# Substitutions in a minibinder against Rickettsia bellii ribosomal RNA small subunit methyltransferase A

Target sequence: MLPSIAKHAASHQIHPLKKHGQNFIFDGSLCDKIVRASGLEENSNVLEIGPGTGGLTRSILHKNPKLLTVIETDERCIPLLNEIKQYHPNLNIIKQDALKLKLSDLNTNKITIISNLPYHIGTELVIRWLKESSLVASMTLMLQKEVVERICAKPSTKAYGRLSVICSLIATVEKCFDVAPTAFYPPPKVYSAIVKLTPLENIPNSDLISKVELITKMAFAGRRKMIKSSLKNLAPNISELLAKLNISDNCRAENLTPNDYLSLASLI

Starting binder sequence: MRSFKEVLDDPEKLEKLLKEMIDAFGERYKEIIKNGGDEELLEELKRTFKAQVEYPAFYKGYEMNDEEFERFWKLFVEAMK

The site on the methyltransferase comprised an N-terminal stretch from Ser4 to Pro16, a patch from Phe26 to Lys33, and a short helix and loop around Thr182 and Tyr185. The 81-residue binder faced it mainly with helix 3, supported by helix 2 and the loop residue Glu63. All structures and outcomes here were computed predictions, and none came from an experiment. Each step was compared with the parent sequence, the best design up to that point.

## Step 1: T48N, A51Q and Q52I

In binder helix 3, Thr48 hydrogen-bonded to target Asp27 and Ala51 lay against target Phe26. Binder Gln52 bonded to the target's Thr182 backbone and rested on its Tyr185. With these substitutions, predicted binding weakened sharply. No reliable pose emerged, so the loss could not be traced to particular contacts.

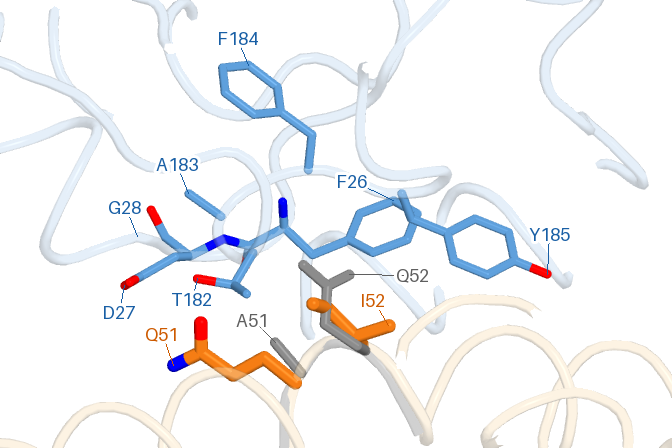
Q52I and A51Q near target Phe26, Thr182 and Tyr185, with old side chains gray, new ones orange and target residues blue. The close-ups each come from a single predicted structure, whose polar contacts are dashed; the description keeps to bonds found in a majority of the models.

## Step 2: R28L and F58L

Binder Arg28, in helix 2, touched target Thr182, while Phe58 in helix 3 covered target Lys7, Ala10 and Ser11. The variant was predicted to be far less able to bind. The binder shifted, its Leu28 meeting target Pro181, Thr182 and Pro187 and its Leu58 only grazing target Lys7. Losing the broad aromatic face may have loosened the hold on the target's N-terminal helix.

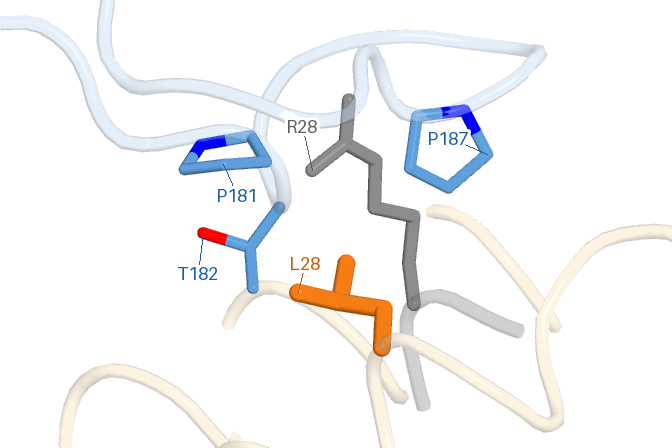
R28L near target Pro181, Thr182 and Pro187, with the old binder laid onto the new pose.

## Step 3: E54L, Y55K and F58M

Binder Glu54 hydrogen-bonded to target Ser4 and formed a salt bridge with target Lys7, which binder Phe58 also touched. Binder Tyr55 sat among target Ala6, Ala9, Ala10, Phe26 and Tyr185 and bonded to the target's Ile14 backbone. Binding was expected to be much poorer. The variant could not be placed reliably, plausibly in part because a charge had replaced a ring in nonpolar surroundings.

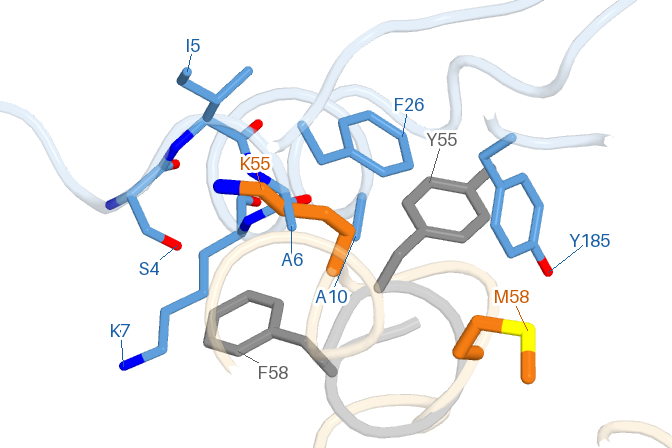
Y55K and F58M near target Ala6, Lys7, Ala10, Phe26 and Tyr185, with the variant laid onto the earlier design's pose.

## Step 4: E12K, L14S and Q52H

Glu12 and Leu14 in binder helix 2 had no lasting target contact, whereas binder Gln52 engaged target Thr182 and Tyr185. The change was computed to be neutral for binding and was not kept. Binder His52 stayed against target Tyr185 and bonded to the backbone of target Phe184, suggesting that another polar side chain of similar length could serve here.

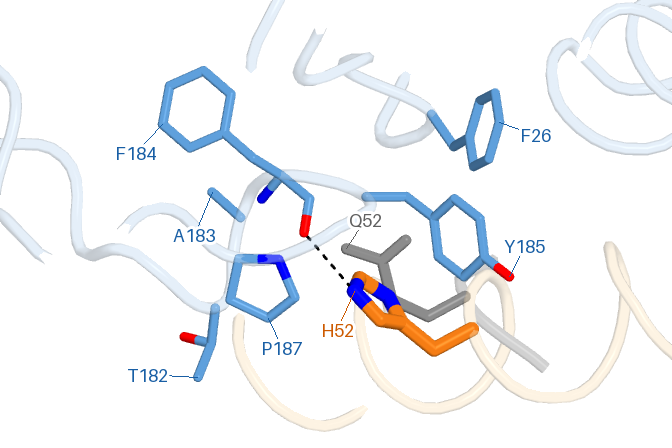
Q52H near target Thr182, Phe184 and Tyr185.

## Step 5: F25N and Y59A

Phe25 in binder helix 2 leaned on target Tyr185 and Pro187, and Tyr59 in helix 3 on target Ala10 and Gln13. The variant was predicted to bind far more weakly than the parent sequence. It had no dependable pose. Removing both rings probably cost nonpolar packing on two parts of the site, though their shares could not be separated.

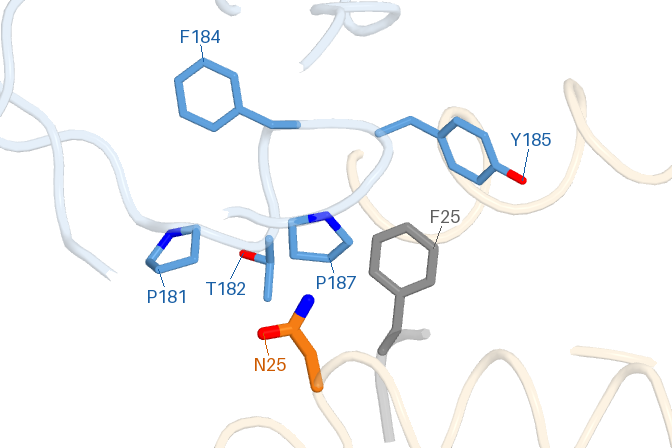
F25N near target Thr182, Tyr185 and Pro187.

## Step 6: R28S and P56V

Binder Arg28 contacted target Thr182, and Pro56, within binder helix 3, contacted target Tyr185. The prediction was a gain, and both substitutions were carried forward. Binder Ser28 only brushed target Pro181 and Thr182, while Val56 kept the proline's contact. Binder Phe25 now reached target Thr182, and binder Tyr59 bonded to target His15. Valine restores the backbone NH that proline lacks and may have steadied the helix, but neither substitution was tried alone.

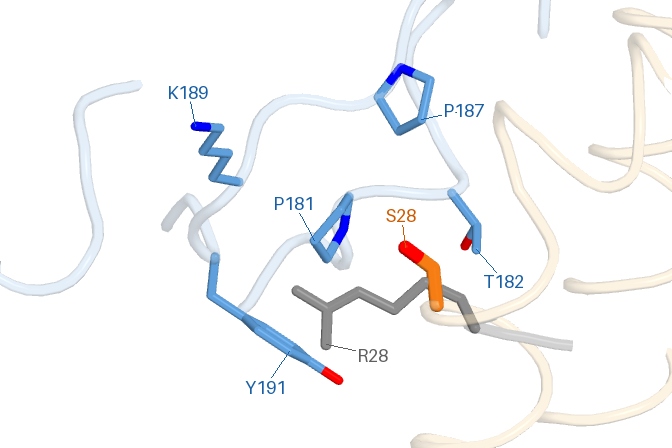
R28S near target Pro181, Thr182 and Pro187.

## Step 7: R47S and Y59F

Arg47 in binder helix 3 formed a salt bridge with target Asp27 and touched target Ser29. Binder Tyr59 lay on target Ala10, Gln13 and His15, hydrogen-bonding to the last. With the pair applied, modelled binding weakened. Binder Phe59 retained the packing without the bond, and binder Ser47 scarcely reached target Asp27. The lost charge pair seemed the likelier cause.

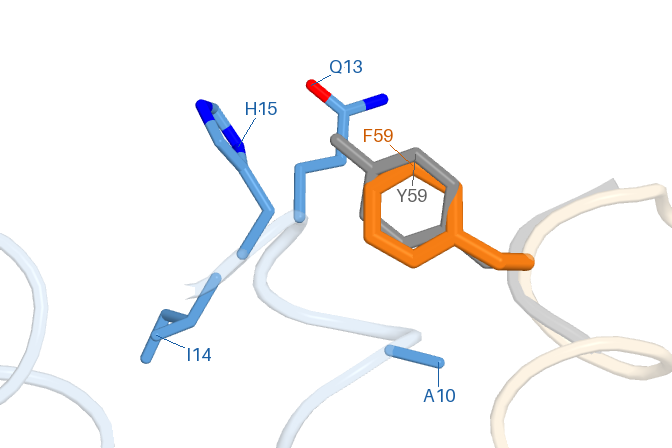
Y59F near target Ala10, Gln13 and His15.

## Step 8: A24E and Y29F

In binder helix 2, Ala24 grazed target Pro187 and Tyr29 rested on target Thr182. The variant was predicted to be about as able to bind, and the parent sequence stood. Binder Glu24 remained peripheral and Phe29 preserved the ring's contact, so the tyrosine hydroxyl appeared dispensable.

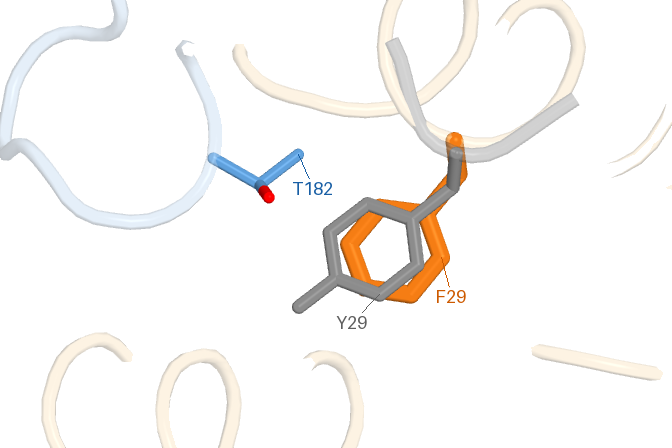
Y29F beside target Thr182.

## Step 9: S28N, Y29F and L45S

All three binder residues faced target Thr182, Ser28 loosely, and Tyr29 and Leu45 of helix 3 more closely. Binding was expected to be better, and the variant became the parent sequence. Binder Asn28 and Phe29 packed against the threonine, and Ser45 hydrogen-bonded to it. Binder Thr48 and Gln52 gained bonds to the backbone of target Thr182 and Ala183, respectively. Threonine carries both a methyl and a hydroxyl, so this mix of nonpolar and polar partners may have suited it.

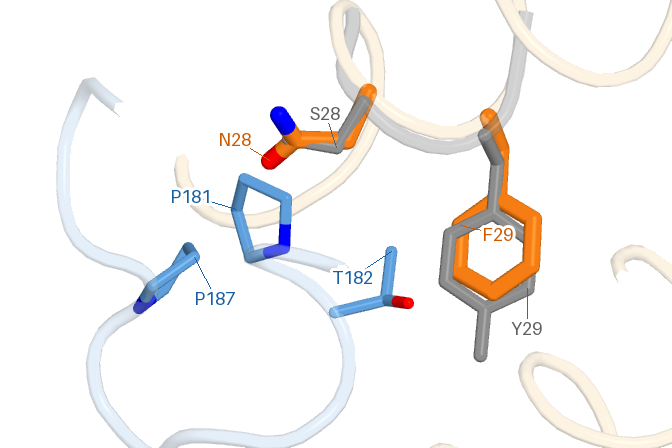
S28N and Y29F near target Pro181, Thr182 and Pro187.

## Step 10: Q52Y and F58V

Binder Gln52 bonded to the backbone of target Thr182 and Ala183, and binder Phe58 spanned target Lys7, Ala10 and Ser11. The change was computed to be strongly destabilizing for binding. Binder Tyr52 traded the backbone bonds for one to target Tyr185, and binder Val58 fell short of target Ser11. Tyrosine was perhaps too bulky for its place and valine too small.

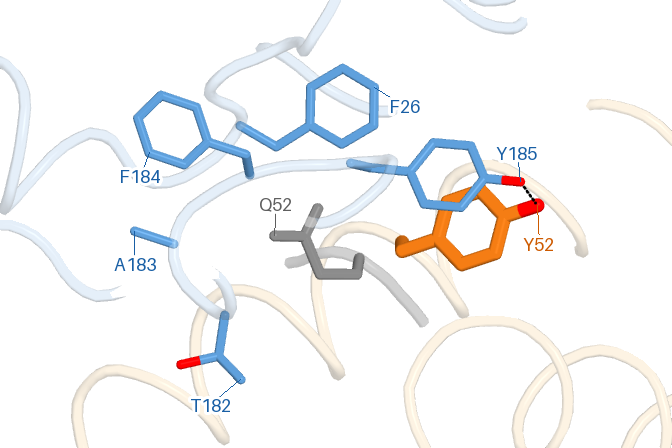
Q52Y near target Thr182, Ala183 and Tyr185.

## Step 11: S45E and E63A

Binder Ser45 hydrogen-bonded to target Thr182, and Glu63 in the binder loop formed a salt bridge with target Lys7. The variant was predicted to bind more weakly than the parent sequence. Binder Glu45 still bonded to the threonine, although binder Thr48 no longer did, and Ala63 had no stable partner on the target. The missing salt bridge offered a plausible explanation.

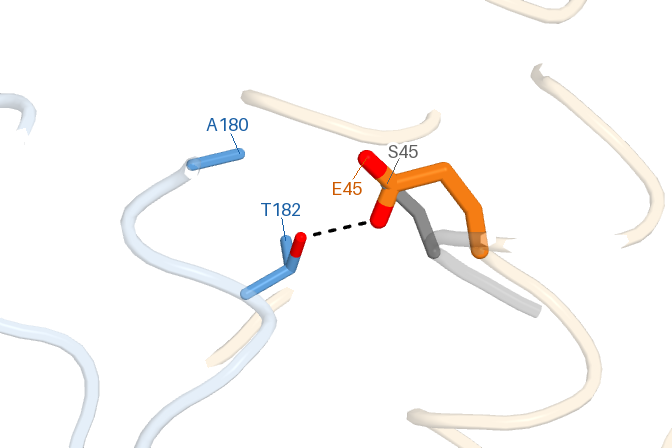
S45E near target Ala180 and Thr182.

## Step 12: Q52Y and E63K

Binder Gln52 held the target backbone at Thr182 and Ala183, while binder Glu63 paired with target Lys7. The prediction was a large loss. Binder Tyr52 again bonded to target Tyr185 instead, and binder Lys63, now of the same charge as its former partner, made no lasting contact. Both Q52Y variants had fared badly, which cast suspicion on the tyrosine without isolating it.

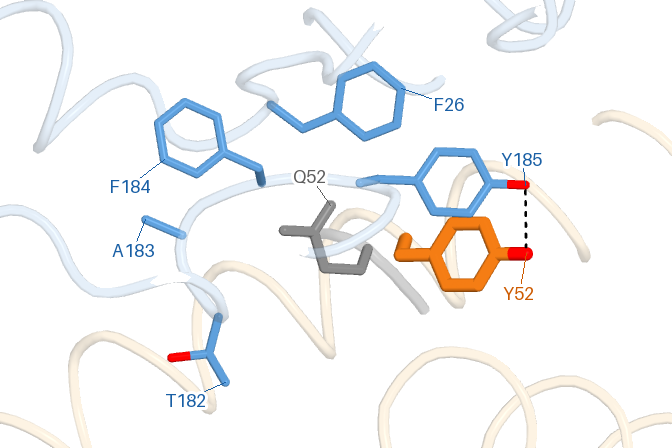
Q52Y near target Phe26, Thr182, Phe184 and Tyr185.

## Step 13: F25Y, Y55E and F58L

Binder Phe25 touched target Thr182, Tyr185 and Pro187, while binder Tyr55 and Phe58 lay along the target's N-terminal helix. With these substitutions, modelled binding weakened greatly. Binder Tyr25 kept its packing and added a bond to the backbone of target Phe184. However, binder Glu55 reached only target Ala6 and Phe26, and binder Leu58 only target Ala6 and Lys7. The loss of two rings probably outweighed the new bond.

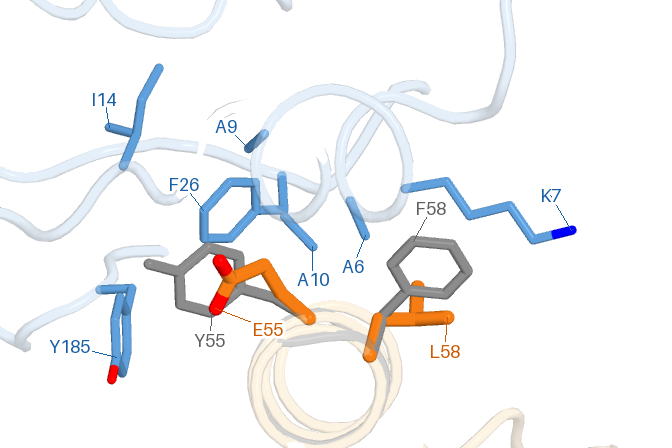
Y55E and F58L near target Ala6, Lys7, Ala10, Phe26 and Tyr185.

## Step 14: T48A and Y59L

Binder Thr48 touched target Asp27 and Ala183 and bonded to the target's Thr182 backbone. Binder Tyr59 lay on target Ala10 and Gln13 and bonded to target His15. The variant was predicted to be better able to bind, and both substitutions were kept. Binder Leu59 packed against all three of the tyrosine's partners, while Ala48 made only glancing contact. Both hydrogen bonds disappeared, as did that from binder Gln52 to target Ala183, so the contacts did not explain the gain.

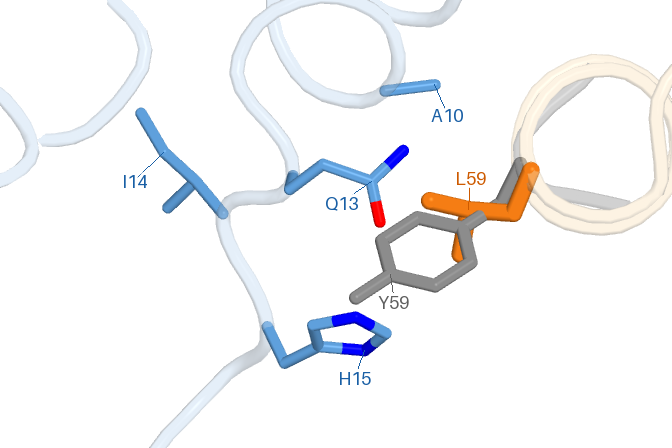
Y59L near target Ala10, Gln13 and His15.

## Step 15: F29K, R47Y and L59M

Binder Phe29 rested on target Thr182, binder Arg47 paired with target Asp27, and binder Leu59 met target Ala10, Gln13 and His15. Binding was expected to be much poorer. Binder Lys29 and Met59 kept the same neighbours, but Tyr47 touched the aspartate without a salt bridge. Also lost were a salt bridge from binder Glu44 to target Lys33 and the bond from binder Ser45 to target Thr182. Together these polar losses may have accounted for the decline.

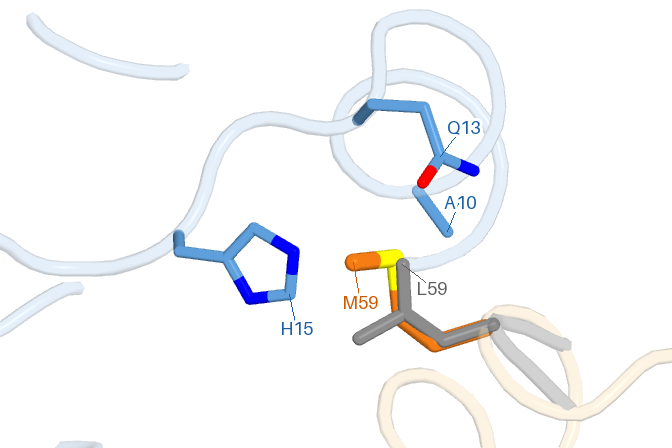
L59M near target Ala10, Gln13 and His15.

## Step 16: S45T, R47L and E63S

Binder Ser45 bonded to target Thr182, and binder Arg47 and Glu63 paired with target Asp27 and Lys7, respectively. The variant was predicted to bind less strongly than the parent sequence. Binder Thr45 packed without a hydrogen bond, and Leu47 and Ser63 hardly reached the target. As in steps 7 and 11, removing complementary charges was a likely cause.

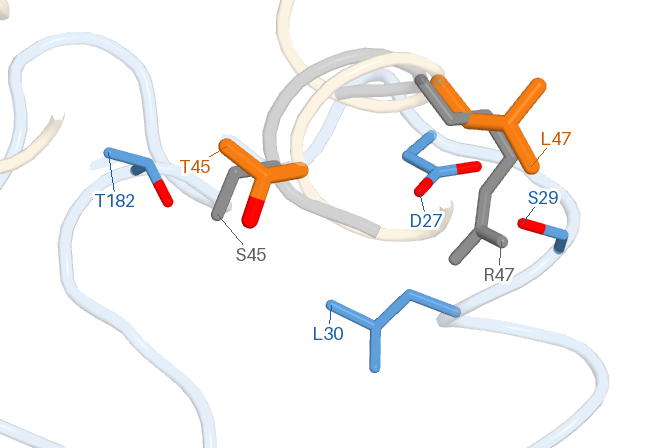
R47L and S45T near target Asp27, Ser29 and Thr182.

## Step 17: A48K and E54I

Binder Ala48 skimmed target Asp27, Thr182 and Ala183, while binder Glu54 bonded to target Ser4 and paired with target Lys7. The change was computed to be destabilizing for binding. Binder Ile54 touched target Ala6 and Lys7 but made neither polar interaction. Binder Lys48 met target Asp27, Leu30 and Ala183 and may have crowded its neighbours, since binder Glu44 lost its salt bridge and Arg47 its packing.

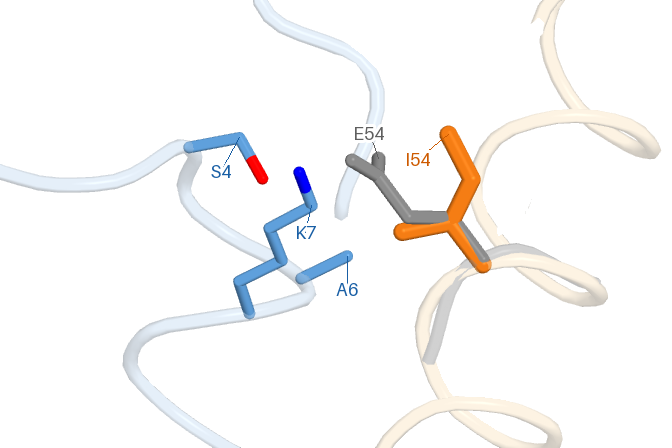
E54I near target Ser4, Ala6 and Lys7.

## The design carrying R28N, Y29F, L45S, T48A, P56V and Y59L

The best design was that of step 14, which built on steps 6 and 9. It was predicted to bind far better than the starting binder, and its interface was modelled with confidence.

Final binder sequence: MRSFKEVLDDPEKLEKLLKEMIDAFGENFKEIIKNGGDEELLEESKRAFKAQVEYVAFLKGYEMNDEEFERFWKLFVEAMK

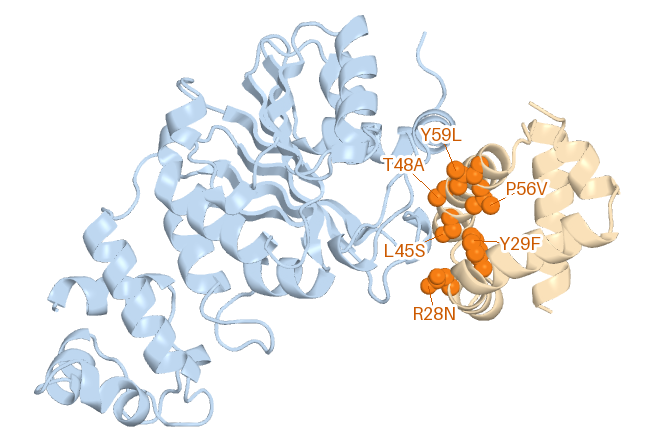
The whole final complex, with the target pale blue, the binder pale orange and side chains that differ from the start as orange spheres.

The predictions favored a nonpolar core on binder helix 3, with Tyr55 set among the target's N-terminal alanines, Phe26 and Tyr185, and binder Phe58 and Leu59 along the same N-terminal stretch. Binder Ala51 met target Phe26, while binder Val56 and Phe25 met target Tyr185. Around target Thr182, they favored glutamine at binder position 52 to bond to the backbone, with histidine tolerated. Compact polar residues at binder positions 28 and 45, a ring at 29 and alanine at 48 completed that patch. The preferred designs also matched the target's charges, pairing binder Arg47 with target Asp27, binder Glu54 and Glu63 with target Lys7, and binder Glu44 with target Lys33.

The predictions disfavored binders with a charge at position 55, a smaller nonaromatic residue at 58, tyrosine or isoleucine at 52, or a lost salt bridge at 47, 54 or 63. Additional hydrogen bonds did not reliably signal better predicted binding. Because every step combined substitutions, each single-position preference remained an inference.